# Side-chain replacements in a nanobody against an Apioideae cystatin

The target was a cystatin domain-containing protein from the Apioideae, and the sequence used may represent a single domain of it.

Target sequence: MAQKYYILILLLSLSSIPGHFSDSAVGRKGLAGGWQAIKNANDPIIQEIGKFAVAAFNLVHNKNLVFQGVIKGETQIVAGTNFRLTISVKDMDVSMNVSINYQATVFDQPWTHTRNLTSFKPM

The site centred on a helix spanning target Glu48 to Val60, where Phe52, Ala55, Ala56 and Leu59 formed a hydrophobic face beside the charged Lys51. It extended over the following loop and strand, from Asn62 to Gln68, and onto a strand bearing His113, Thr114 and Arg115.

The binder was a nanobody (VHH) with this starting sequence: QVQLVESGGGSVQAGGSLRLSCAASGSTSSISAMAWFRQAPGKGREGVAVIVYQPIYVDAVKGRFTISQDNAKNTLYLQMNSLKPEDTAMYYCAAEEPDDDGDVVTNAKSMDYWGQGTQVTVSS

Here is the predicted structure of the unmutated complex.
């Protein structure tokens, strides 16, 4: 399990380097300490991280958010991986018909079996 | 269709340890999340830890409590170390079936099955 996440994050980082971030003379390097865009937010691993974030927020804050999907996000390699995701949810305590977006940051360190929700804020 | 029975509660002095067990029976293959909740006197029922894909803990217990599963025995555990008087509560095992989209919510309102509870008392 731990190596599966690490290998996937490495592959996502490599495959998530688009060829065209900017046409300016000051190009942006993507890796090691920088945030890199996630190429396919619909990847099941990315969706799993989003589901974890919503579940963690619900448990800790006694909330009733229903995960709708990860819309987009970035990764940052920091002795593990920070995921910064835009997540669509429905707040069942407010309205079943309204989707709202949150930005969540999840730290994932597979080799210690560590995964923590570090930020969850409305957008 | 799922029955949950807690055990392992009791009295212990601060700094001590207890291990709670929750035996699940019935149609347990339909369960996507299992959790521990607790209710202290005069308070509402609050989450402690849940297993969905990975363990999730509330801040009050991180580093002290460990949730785990033994799928061969259909048993959920809560290892409770470095216990404090504020951990005194009735502890409940709970389980949630996924919705039609395969998702769970993991709060008290979303749990489909509850055990009867086991009392944990931590004296100073």

Residues are numbered sequentially along each chain, not by an antibody scheme. All structures and outcomes described here were predicted by computation, and none was measured in an experiment.

In the starting binder's CDR2 loop, Ile56 lay on the hydrophobic face, with Val50 and Val58 also touching target Leu59. Binder Tyr53 met target Glu48, and binder Gln54 met target Arg115. In CDR3, Asp103 and Lys109 formed salt bridges with target Lys51 and Asp93, respectively, while binder Val105, Thr106 and Asn107 supplied hydrogen bonds.

Every replacement was made in the binder. Each variant was compared with the baseline, meaning the best design up to that point.

## Ser32 to Asp and Val58 to Thr

Replacing Ser32 with Asp and Val58 with Thr gave a variant that ranked lower than the starting design. Binder Ser32, in CDR1, had made no consistent contact, whereas Val58 had rested on target Leu59 and Val60. Threonine resembles valine in shape but exchanges a methyl group for a hydroxyl, which may have been poorly accommodated. The variant could not be placed reliably on the target, and the baseline was kept.

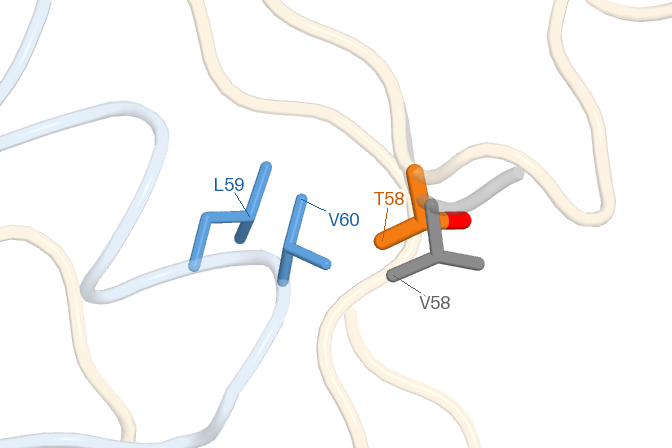
Binder Val58 to Thr is shown beside target Leu59 and Val60, with the old side chain gray, the new one orange and target residues blue. Only one of the repeated predictions is pictured each time, with dashes for its possible hydrogen bonds; the text goes by what most predictions agree on, which may be fewer bonds.

## Val50 to Trp, Gln54 to Ile, Asp103 to Tyr and Asn107 to Asp

The combination of Val50 to Trp, Gln54 to Ile, Asp103 to Tyr and Asn107 to Asp was inferior by the score. It added bulk beside target Leu59, removed a polar group near Arg115 and the charge facing Lys51, and altered the amide that had bonded to the Lys63 backbone. Aspartate normally cannot donate such a hydrogen bond. No dependable pose emerged to distinguish among these possible costs.

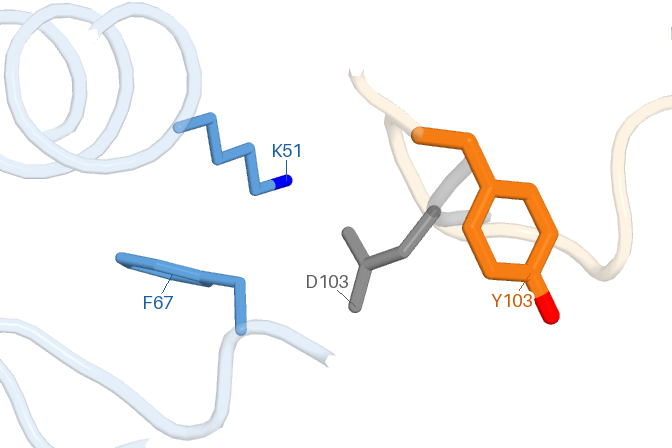
Binder Asp103 to Tyr is shown with target Lys51 and Phe67, the variant overlaid on the earlier pose.

## Asp103 to Met

On its own, Asp103 to Met was predicted to impair binding. The aspartate had lain against target Lys51 and paired with its charge. Although the new pose was uncertain, the result suggested that the salt bridge was useful in this baseline and that a long, neutral side chain did not make up for it.

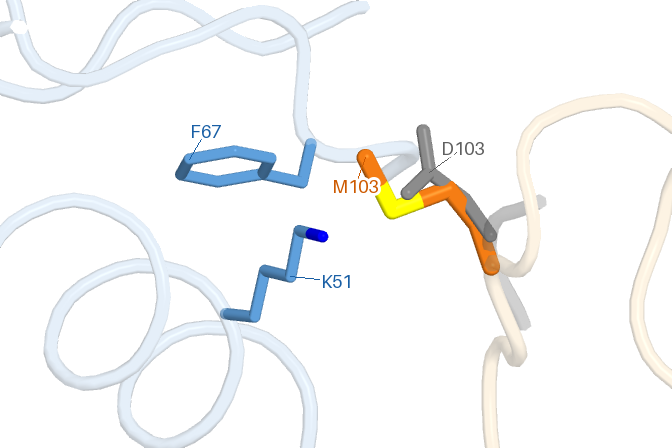
Binder Asp103 to Met appears beside target Lys51 and Phe67.

## Val58 to Tyr and Asp103 to Gln

With Val58 to Tyr and Asp103 to Gln, the design ranked lower. Tyrosine introduced a large ring where valine had met target Leu59 and Val60, and glutamine, though polar, offered no charge to target Lys51. Either could have mattered, but no trustworthy pose was obtained. The starting design remained the baseline.

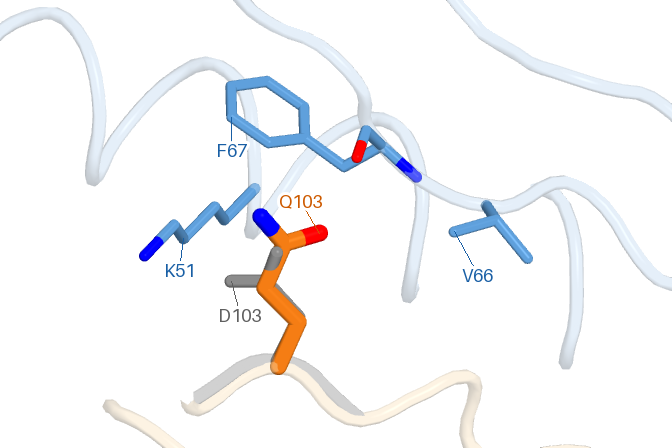
Binder Asp103 to Gln is shown with target Lys51, Val66 and Phe67, the variant overlaid on the earlier pose.

## Gln54 to Tyr and Val105 to Ile

With Gln54 to Tyr and Val105 to Ile, the design ranked higher. Glutamine had touched only target Arg115, whereas tyrosine also reached Phe52 and His113. Binder Ile105 kept the backbone hydrogen bond to target Asn58 and the contact with Asn64, and added packing against Asn58 and Val66.

Both larger side chains plausibly covered more of the target surface, although the pose also shifted and neither could be credited alone. Both were carried into the new baseline.

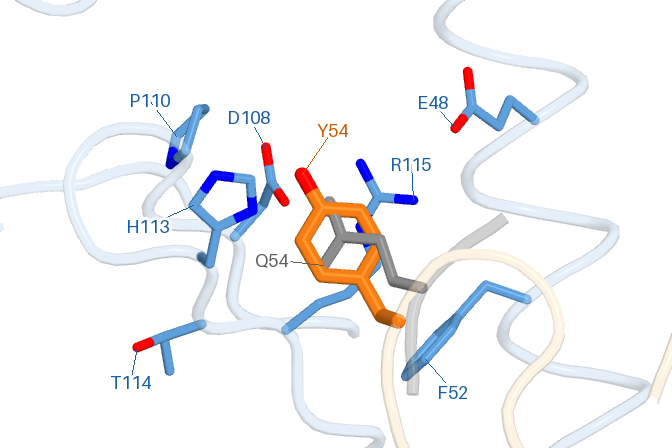
Binder Gln54 to Tyr is shown among target residues including Phe52, His113, Thr114 and Arg115.

## Tyr54 to Pro

The Tyr54 to Pro variant was far inferior by the score. It lacked the aromatic ring that had lain against target Phe52, His113 and Arg115, and its placement was unresolved. Lost packing was a likely cause, but proline also restricts the backbone and, next to binder Pro55, may have distorted CDR2.

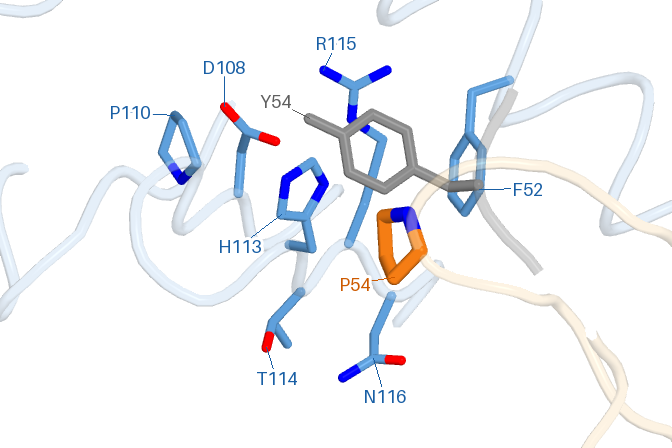
Binder Tyr54 to Pro is shown near target Phe52, His113 and Arg115, the variant overlaid on the earlier pose.

## Val58 to Leu and Asp103 to Val

Together, Val58 to Leu and Asp103 to Val were predicted to impair binding. Leucine preserved hydrophobic character beside target Leu59, but valine could not maintain the salt bridge to target Lys51. That loss echoed the methionine variant, though without a reliable pose a cost from leucine could not be excluded.

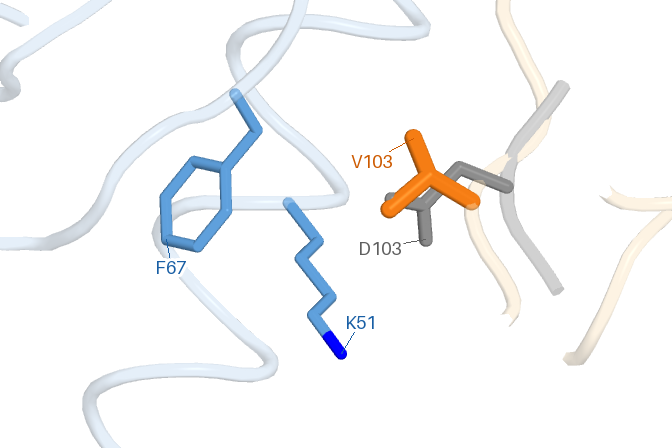
Binder Asp103 to Val appears with target Lys51 and Phe67.

## Tyr57 to Arg and Ile105 to Arg

Replacing both Tyr57 and Ile105 with Arg produced a lower-ranking variant. Binder Tyr57 had only grazed target Leu59 and Val60, while Ile105 had fitted against target Asn58, Asn64 and Val66. A long, charged side chain may have suited that patch less well than a compact hydrophobic one, but the modelled complex was too uncertain to show this.

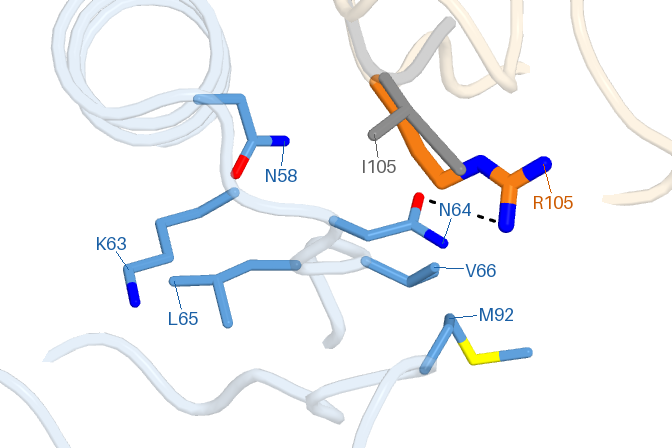
Binder Ile105 to Arg is shown among target residues including Asn58, Asn64 and Val66.

## Pro55 to Ala and Ile105 to Pro

The pairing of Pro55 to Ala with Ile105 to Pro ranked far lower. Binder Pro55 had scarcely met target Phe52, though it may have shaped CDR2. Binder Ile105 had bonded through its backbone to target Asn58, an arrangement that proline, with its rigid ring and missing amide hydrogen, could have disrupted. No convincing pose was found.

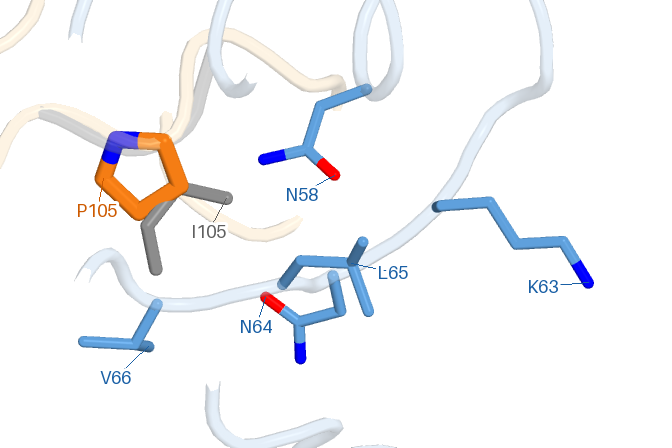
Binder Ile105 to Pro is shown near target Asn58, Asn64 and Val66, the variant overlaid on the earlier pose.

## Thr106 to Leu

Thr106 to Leu was predicted to impair binding severely. The threonine hydroxyl had formed a hydrogen bond with the backbone of target Ala55. Leucine has no hydroxyl and needs more room, so lost bonding or crowding against the helix could have explained the result. The variant's position on the target remained undetermined.

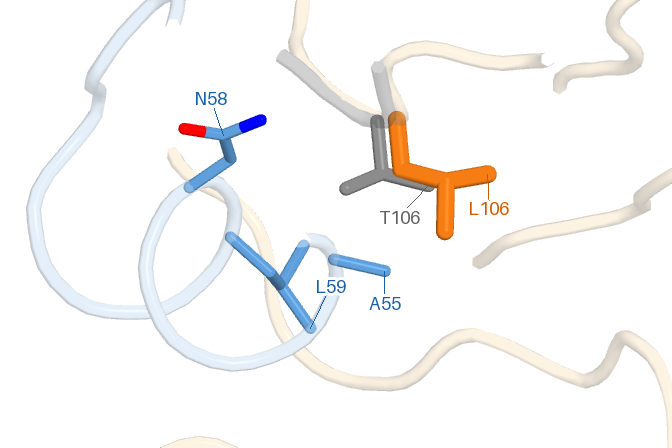
Binder Thr106 to Leu appears beside target Ala55, Asn58 and Leu59.

## Tyr54 to Trp and Ile56 to Leu

A variant carrying Tyr54 to Trp and Ile56 to Leu was far inferior by the score. Both original residues had touched target Phe52, and the isoleucine had also covered Ala55, Ala56 and Leu59. Each replacement kept its chemical class while changing size or branching, which suggested that shape mattered here. With no secure pose, their effects could not be separated.

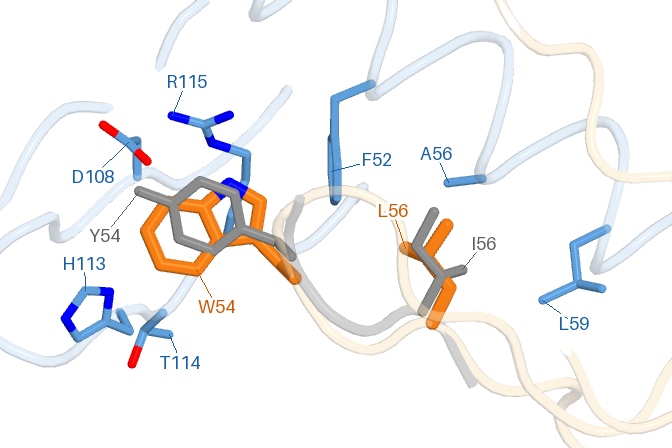
Binder Tyr54 to Trp and Ile56 to Leu are shown near target Phe52, Ala56, Leu59, His113 and Arg115.

## Thr106 to Gly

Changing Thr106 to Gly left the design ranked far below the baseline. Glycine removed the side-chain hydrogen bond to target Ala55, and the complex could not be modelled with confidence. Since a smaller and a larger residue both fared badly, crowding alone was an unlikely explanation. Threonine's hydroxyl and compact, branched shape probably mattered.

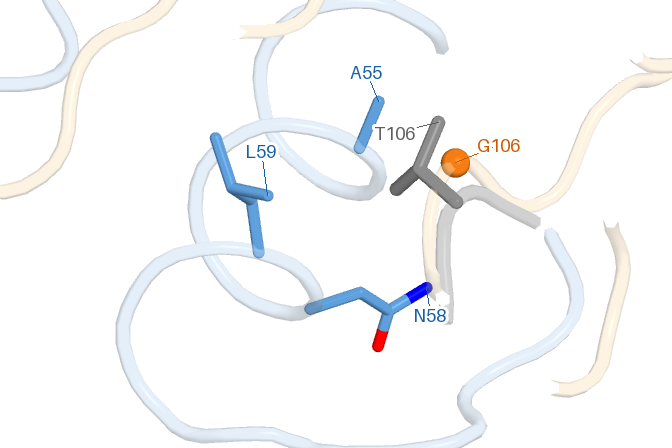
Binder Thr106 to Gly appears with target Ala55, Asn58 and Leu59.

## Tyr54 to Ser and Tyr57 to Met

The replacements Tyr54 to Ser and Tyr57 to Met were predicted to impair binding. Serine was probably too short to span target Phe52, His113 and Arg115 as the ring had done. Binder Tyr57 had been peripheral, but its replacement may also have contributed, and no reliable pose settled the matter.

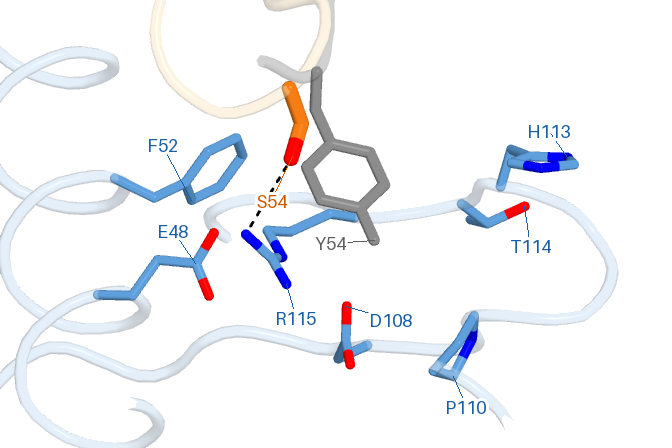
Binder Tyr54 to Ser is shown among target residues including Phe52, His113 and Arg115.

## Ile56 to Thr and Asp103 to Glu

Combining Ile56 to Thr with Asp103 to Glu made the design far inferior by the score. Threonine put a smaller, polar group at the position facing target Phe52, Ala55, Ala56 and Leu59. Glutamate retained the charge for target Lys51 but lengthened the side chain. Poorer hydrophobic packing and altered salt-bridge geometry were both possible, as the pose was uncertain.

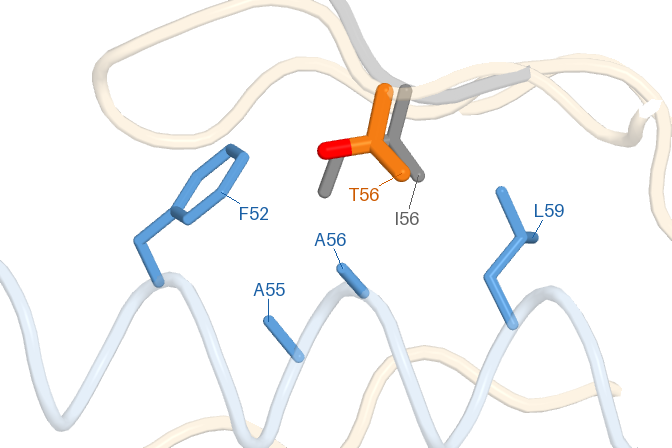
Binder Ile56 to Thr appears against target Phe52, Ala55, Ala56 and Leu59.

## Tyr53 to His

Tyr53 to His was predicted to improve binding. In the baseline, tyrosine had only brushed target Glu48, whereas histidine formed a hydrogen bond with it. The smaller ring may have placed a nitrogen donor at a better distance from the carboxylate. His53 joined Tyr54 and Ile105 in the new baseline.

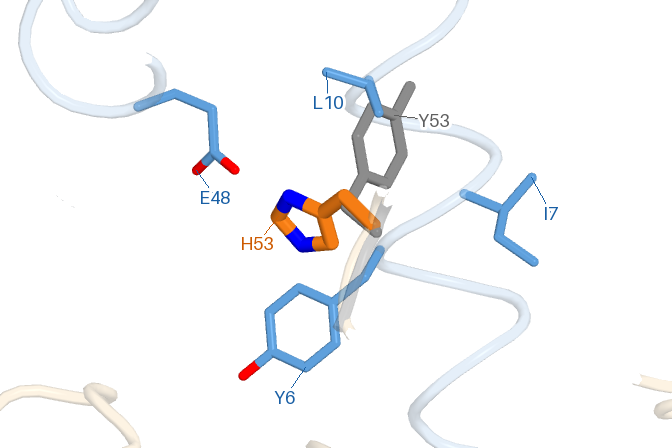
Binder Tyr53 to His is shown with target Tyr6, Ile7, Leu10 and Glu48, the old binder overlaid on the new pose.

## Val52 to Phe, Val58 to Lys, Asp101 to Ser and Asp103 to Gly

The combination of Val52 to Phe, Val58 to Lys, Asp101 to Ser and Asp103 to Gly was far superior by the score. Neither Val52 nor Asp101 had made steady contact. Now binder Phe52 lay against target Lys51, Phe52 and Ala55. Binder Ser101 formed a hydrogen bond through its backbone to target Lys51, and it both touched target Phe67 and bonded to that residue's backbone. Binder Lys58 exchanged valine's packing for hydrogen bonds to target Asn62 and the Leu59 backbone.

The pose shifted. Binder Gly103 only grazed target Lys51, so that salt bridge disappeared, as did the one between binder Lys109 and target Asp93. The new contacts apparently outweighed these losses, perhaps helped by glycine's flexibility, although no replacement was isolated. All four were carried forward.

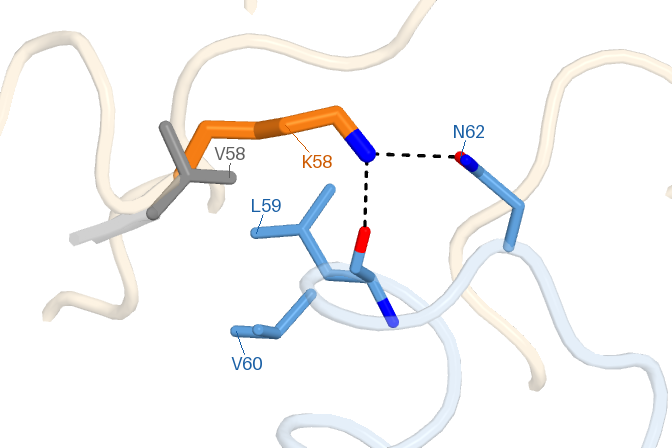
Binder Val58 to Lys appears beside target Leu59, Val60 and Asn62.

## Pro55 to Tyr and Ile105 to Tyr

Replacing both Pro55 and Ile105 with Tyr gave a variant that ranked far lower. The proline had lightly touched target Phe52, His113 and Arg115, while the isoleucine had rested on target Asn64 and Val66 and bonded through its backbone to Asn58. The rings may have been too bulky, or CDR2 may have needed proline's rigidity. No dependable pose emerged, and the baseline was kept.

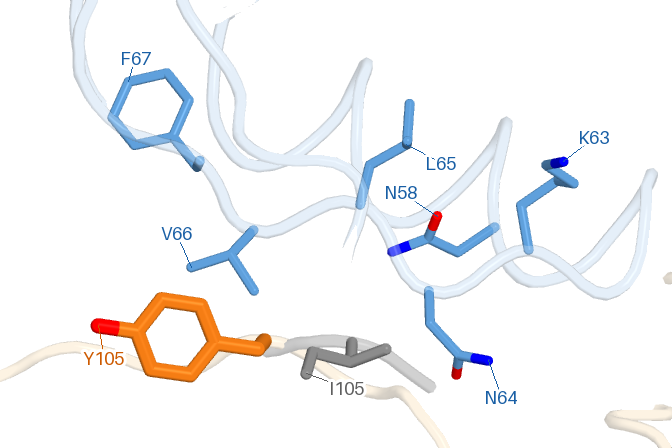
Binder Ile105 to Tyr is shown among target residues including Asn58, Asn64, Val66 and Phe67.

## The final design

The best design carried Val52 to Phe, Tyr53 to His, Gln54 to Tyr, Val58 to Lys, Asp101 to Ser, Asp103 to Gly and Val105 to Ile. It ranked far higher than the start, and its interface was predicted with confidence.

Final sequence: QVQLVESGGGSVQAGGSLRLSCAASGSTSSISAMAWFRQAPGKGREGVAVIFHYPIYKDAVKGRFTISQDNAKNTLYLQMNSLKPEDTAMYYCAAEEPDDSGGVITNAKSMDYWGQGTQVTVSS

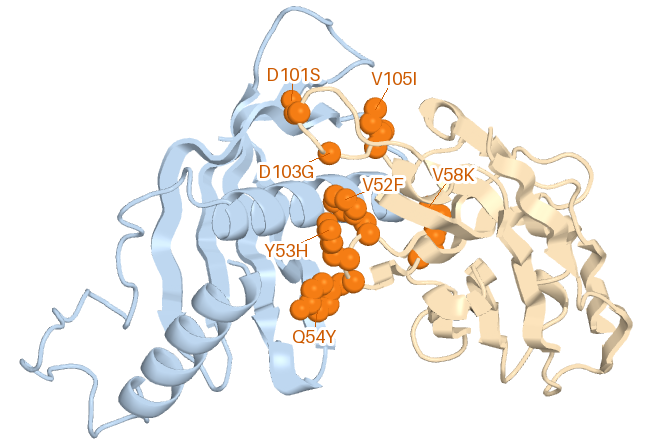
The whole final complex is shown with the target pale blue, the binder pale orange and side chains that differ from the start as orange spheres.

## What the predictions favored

The predictions favored well-fitted hydrophobic residues in CDR2. Binder Val50, Phe52 and Ile56 covered the target helix, while Tyr54 reached from target Phe52 to His113, Thr114 and Arg115. Polar residues bordered this core, with binder Lys58 near target Asn62 and binder His53 beside target Glu48. The histidine's hydrogen bond gave way to simple packing in the final model.

In CDR3, the favored design had threonine at 106 to bond with the target helix backbone, a branched hydrophobic residue at 105, and asparagine at 107 to bond with target Lys63 and Asn64. Position 103 appeared to depend on context: aspartate outranked methionine, yet its salt bridge was dispensable when Gly103 arrived with binder Phe52, Lys58 and Ser101.

The clearest replacements to avoid in the binder were proline at 54 and leucine or glycine at 106, each predicted to be very damaging alone. Evidence from combined replacements also argued, less firmly, against serine or tryptophan at 54, leucine or threonine at 56, arginine, proline or tyrosine at 105, and the loss of Pro55.